Swapping residues in a minibinder against Rpo4

The target was DNA-directed RNA polymerase subunit Rpo4.

Target sequence: MTLEDEERYVSLVEVKNILKKVQKARKKERKELIYEQKTALRHAETFAKLSLSKTKNLIKELLENVEPIEEKHAYKIADLLPTHEDDVKTLFAKERVHLGDEDIKKILEIVHKNMS

Starting binder sequence: MPRKRSRLRFDVEEDPDGDDLYAVAYLPRGKIRMPAYPESLEGALALSAMLDVDDPEARESKRAARRKLRRLLARRRQ

All structures and binding changes described here were computed, not measured in the lab.

The first step was G30H, in the binder's third strand, where Gly30 only grazed the target's Asp5 and Glu6. The takeaway for G30H was that predicted binding deteriorated, so the starting design remained the current lead. The variant could not be placed reliably on the target. Glycine allows backbone shapes that other residues resist, which may have mattered here.

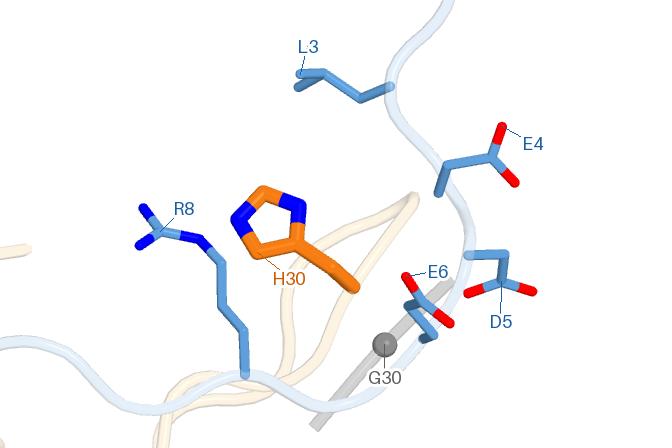
G30H near target Leu3, Glu4, Asp5, Glu6 and Arg8, with the old side chain in gray, the new one in orange and target residues in blue. Throughout, dashed lines are the polar contacts of just the one model drawn; the text counts only contacts that most of the models share.

Next came E60R, in the second helix, where Glu60 had no lasting contact with the target. The binder bearing E60R was predicted to engage the target about as tightly as the current lead, and the swap was not kept. Arg60 found no partner either. Binder Tyr37 lost its hydrogen bond and packing with target Asp79, apparently at little cost.

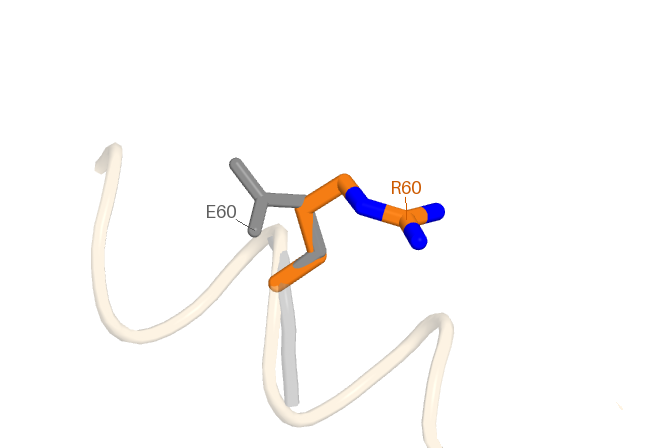
E60R, with no target residue near enough to be drawn.

S40T changed a loop serine that lightly brushed the target's His43. For the S40T variant, modelled binding persisted roughly unchanged, and the current lead stood. Thr40 brushed His43 just as lightly, so its extra methyl group seemed to add little. Binder Tyr37 again let go of target Asp79.

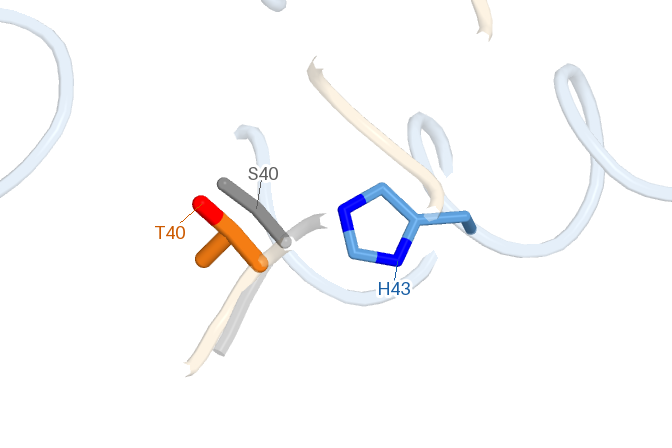
S40T beside target His43.

S40V replaced the same serine, at the fringe of target His43, with a small nonpolar residue. The swap made predicted binding no different to speak of and was set aside. Val40 did settle against His43, but the closer fit brought no evident gain.

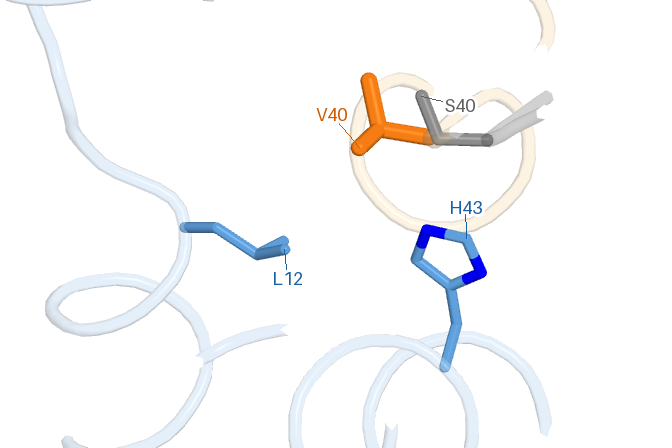
S40V with target Leu12 and His43.

S40F then put a large aromatic ring in place of that serine and its faint contact with target His43. With S40F on the binder, computed binding was essentially flat against the current lead, so Ser40 stayed. Phe40 lay against target His43, Phe47 and Leu80. Together, the three swaps suggested a tolerant position where touching more of the target did not make a better design.

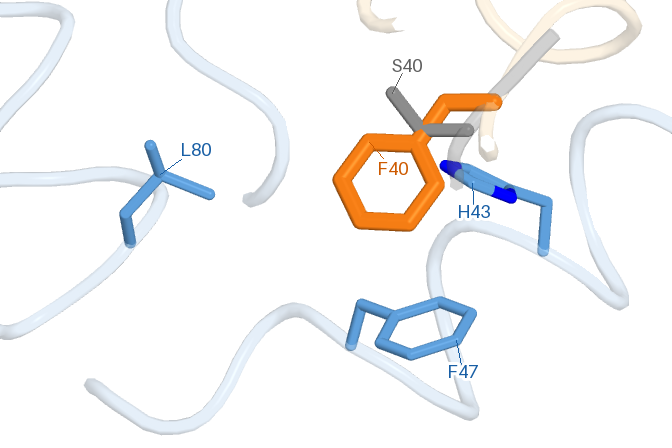
S40F with target His43, Phe47 and Leu80.

D17L removed a loop aspartate that rested against the target's Arg96 and formed a salt bridge with it. What D17L did, basically, was reduce predicted binding, and it was dropped. No trustworthy arrangement of the complex emerged. Leucine cannot pair with arginine's charge, and this version of the binder may have depended on that pairing.

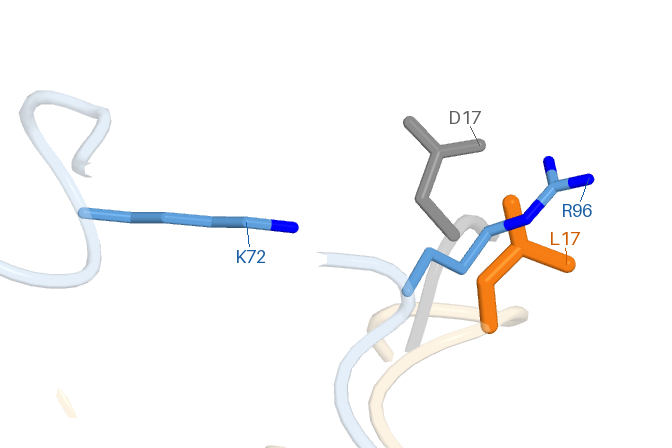
D17L with target Lys72 and Arg96.

In the same loop, D19S replaced Asp19, which lay against the target's Lys94 in a salt bridge. The takeaway for D19S was that predicted binding improved greatly, and the variant became the current lead. Ser19 itself only skimmed target Arg96. Elsewhere, binder Ala46 and Arg66 gained packing against target Ala40 and Glu36, respectively, while binder Asp20 stopped packing against target Lys76 and binder Tyr37 lost target Asp79. Removing a charge from this acidic loop perhaps let the binder seat itself better, outweighing the lost salt bridge.

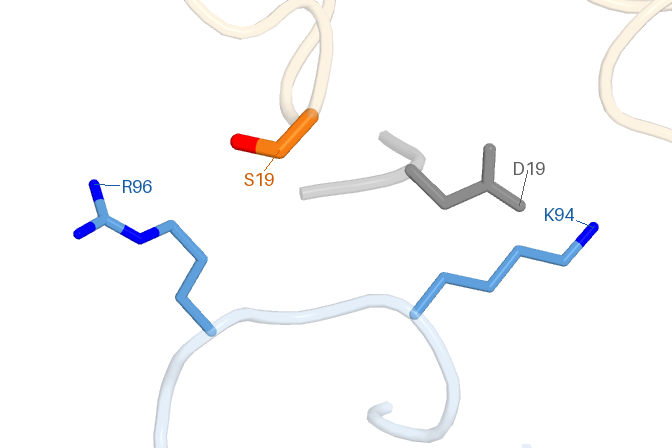
D19S with target Lys94 and Arg96.

With Ser19 in place, R66K altered the second helix, where Arg66 both packed against target Glu36 and paired with its charge. The binder bearing R66K was predicted to engage the target far less tightly than the current lead, and Arg66 stayed. Lys66 hardly reached Glu36, and binder Asp52 lost a hydrogen bond to target Gln37, although binder Lys31 and Ala49 gained contacts. Since the charge was preserved, arginine's longer reach and broad tip were probably what lysine lacked.

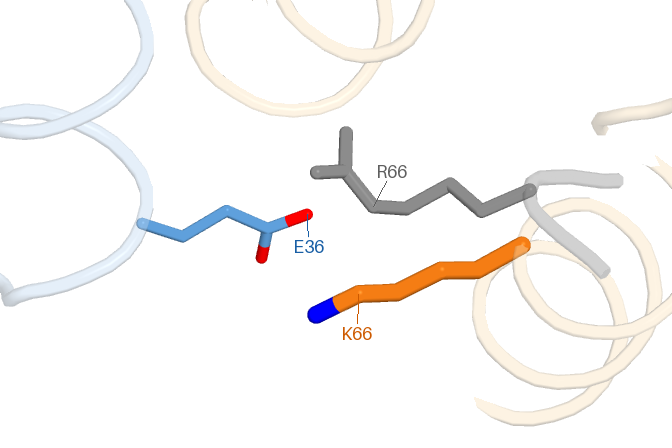
R66K beside target Glu36.

E60R was then tried on the binder carrying Ser19, in which Glu60 still had no regular partner on the target. For this E60R variant, modelled binding deteriorated sharply, and the swap was rejected. The complex had no dependable pose, and the contacts did not explain the loss. A swap that had been harmless in one background proved costly in another.

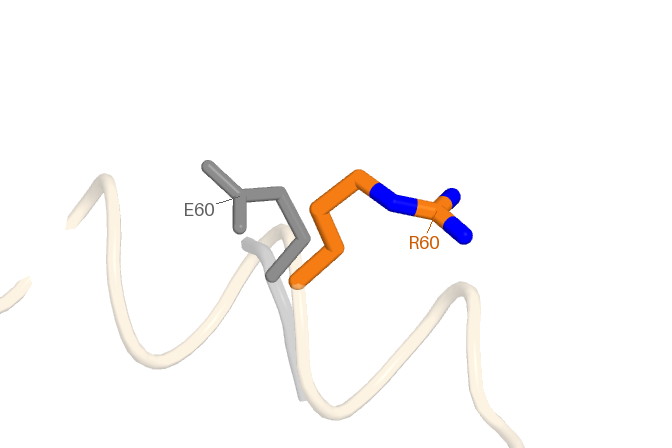
E60R, with no target residue within drawing range.

R33N changed the third strand. Arg33 formed a salt bridge with target Glu7, leaned on Tyr9, and shared backbone hydrogen bonds with the target's Arg8 and Val10. R33N made predicted binding much weaker and was discarded. The binder's position became uncertain. Asparagine can make the same backbone bonds in principle, so the likelier loss was the long, charged side chain that supported the strand pairing.

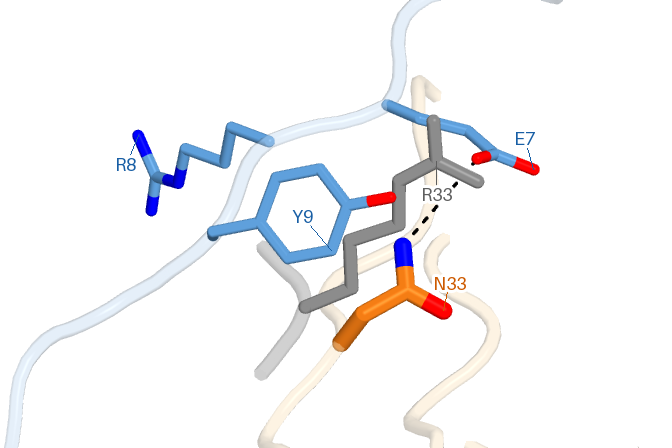
R33N with target Glu7, Arg8 and Tyr9.

D20Y replaced a loop aspartate that sat against target Lys72 in a salt bridge, but also lay near the like charge of target Glu95. With D20Y on the binder, computed binding was far down against the current lead, which stayed as it was. Tyr20 contacted target Lys72, Lys76 and Glu95 and hydrogen-bonded to the Lys72 backbone. Farther away, binder Ala49 gained a contact, but Ala46, Asp52 and Arg66 lost contacts with target Ala40, Gln37 and Glu36. Accommodating the bulky ring may have shifted the rest of the binder.

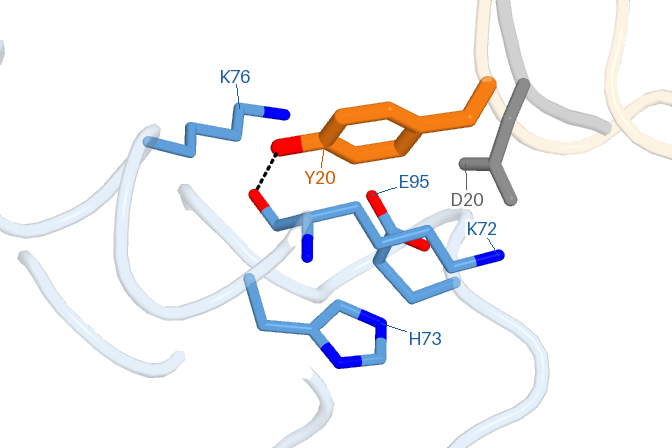
D20Y with target Lys72, His73, Lys76 and Glu95.

D17Q put a neutral, polar residue in place of Asp17, the salt-bridge partner of target Arg96. What D17Q did was cut predicted binding severely, so it was not carried forward. Gln17 lay against Arg96 without the charge pairing. Binder Glu42, Ser48 and Ala49 picked up contacts, while Arg66 stopped packing against target Glu36. As with the earlier leucine, the salt bridge seemed to matter in this background.

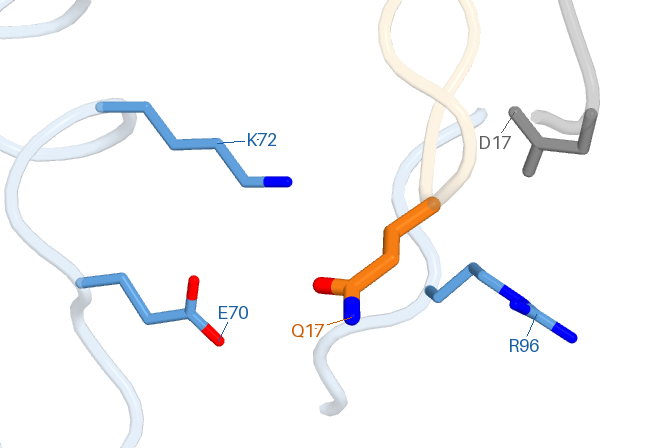
D17Q with target Glu70, Lys72 and Arg96, the old binder overlaid on the new pose.

K31Y altered the third strand, where Lys31 ran alongside target Glu7 and made a backbone hydrogen bond with target Arg8. The takeaway for K31Y was a steep fall in expected binding, and Lys31 was retained. There was no reliable pose to inspect. A flexible, positive side chain plausibly suited this acidic stretch of the target better than a rigid ring did.

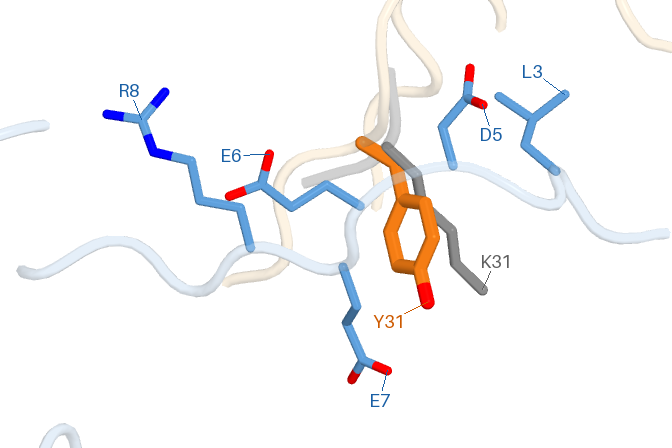
K31Y with target Leu3, Asp5, Glu6, Glu7 and Arg8.

D15W exchanged the loop residue Asp15, which formed a salt bridge with target Lys72, for tryptophan. The binder bearing D15W was predicted to hold the target much less tightly than the current lead and was set aside. Its placement was too uncertain to show new contacts. The lost charge, the added bulk or both could have been responsible.

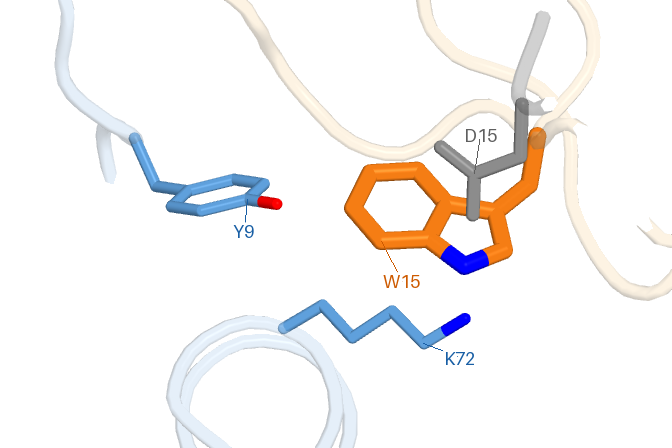
D15W with target Tyr9 and Lys72.

S48Y changed the first helix, where Ser48 made no consistent contact with the target. For the S48Y variant, modelled binding improved, and D19S+S48Y became the current lead. Tyr48 only just reached target Glu36. Meanwhile, binder Met34 lost its packing against target Leu12 and Val15, as did binder Arg66 against Glu36. These contacts did not account for the gain, though an effect on the binder's own helix was possible.

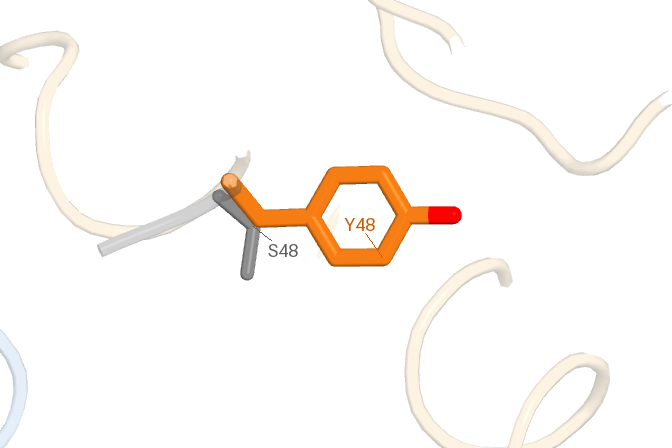
S48Y, with no target residue close enough to be shown.

M50L, also in the first helix, replaced a methionine nestled against the target's Val15, Ile18 and Leu19. The swap made predicted binding weaker, and Met50 stayed. Leu50 touched the same residues, and binder Ala49 gained packing against target Gln37, so no missing partner explained the decline. Flexible, unbranched methionine may simply have fitted this hydrophobic patch better than branched leucine.

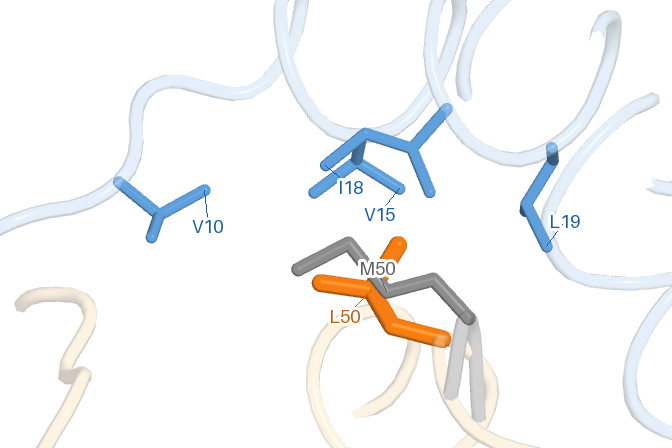
M50L with target Val10, Val15, Ile18 and Leu19.

D17L returned, now on the D19S+S48Y binder, where Asp17 still paired with target Arg96. With D17L on this binder, computed binding was about level with the current lead, and the swap was not adopted. Leu17 rested against Arg96, and binder Tyr37 gained packing against target Leu80. Those contacts may have offset the lost salt bridge, whose importance appeared to depend on the rest of the sequence.

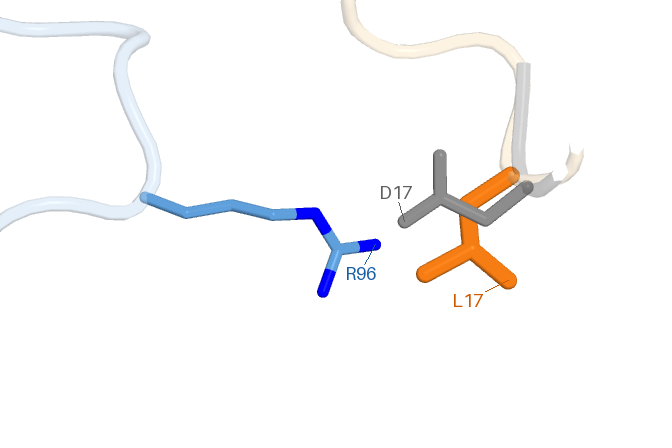
D17L beside target Arg96.

D20T revisited Asp20, which still lay against target Lys72 in a salt bridge and close to the negative charge of target Glu95. What D20T did, basically, was boost predicted binding, making this variant the current lead. Thr20 stayed against Lys72 and hydrogen-bonded to it. Binder Ser19 also gained a hydrogen bond to Lys72, and binder Asp17 a backbone hydrogen bond with target Arg96. Threonine probably relieved the repulsion from Glu95 while remaining small enough for the loop to settle, whereas tyrosine had removed the same charge but added bulk.

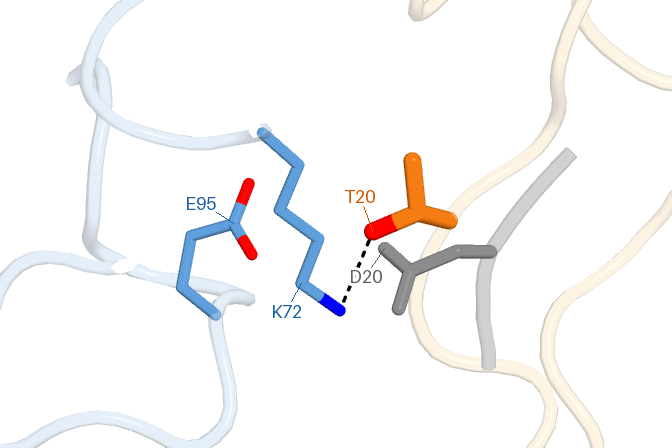
D20T with target Lys72 and Glu95.

The best design overall carried D19S+D20T+S48Y. It was predicted to bind far better than the start, and its interface was modelled with confidence.

Final binder sequence: MPRKRSRLRFDVEEDPDGSTLYAVAYLPRGKIRMPAYPESLEGALALYAMLDVDDPEARESKRAARRKLRRLLARRRQ

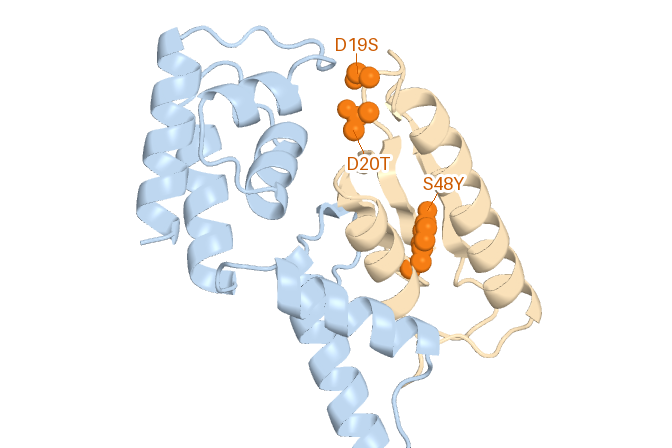
The whole final complex, with the target in pale blue, the binder in pale orange and the side chains that differ from the start as orange spheres.

Taken together, the predictions favored a binder that held Rpo4 in three regions. In the first, the binder's third strand paired with the backbone of target Arg8 and Val10. Long, positive side chains at binder positions 31 and 33 met target Glu7, and glycine was preferred to histidine at position 30.

In the second, a binder loop faced target Lys72, Glu95 and Arg96. The predictions favored aspartate at binder position 15 and, less consistently, at 17, but small, neutral hydroxyl residues at 19 and 20. This mixed-charge surface seemed to reward well-placed acids over a uniformly acidic loop.

In the third, the binder's helices met the target's. Binder Met50 covered the hydrophobic patch of target Val15, Ile18 and Leu19, while binder Asp52 and Lys62, neither of which was varied, formed salt bridges with target Arg26 and Glu36. Tyrosine was favored at binder position 48 and glutamate was safer than arginine at 60, both for unclear reasons, while position 40 accepted every residue tried.

The predictions argued against bulky aromatic residues at binder positions 15, 20 and 31, against a short, neutral side chain at 33, and against assuming that conservative swaps such as R66K and M50L would be harmless. New contacts alone did not signal a gain, and a swap's effect in one background did not always carry over to the next.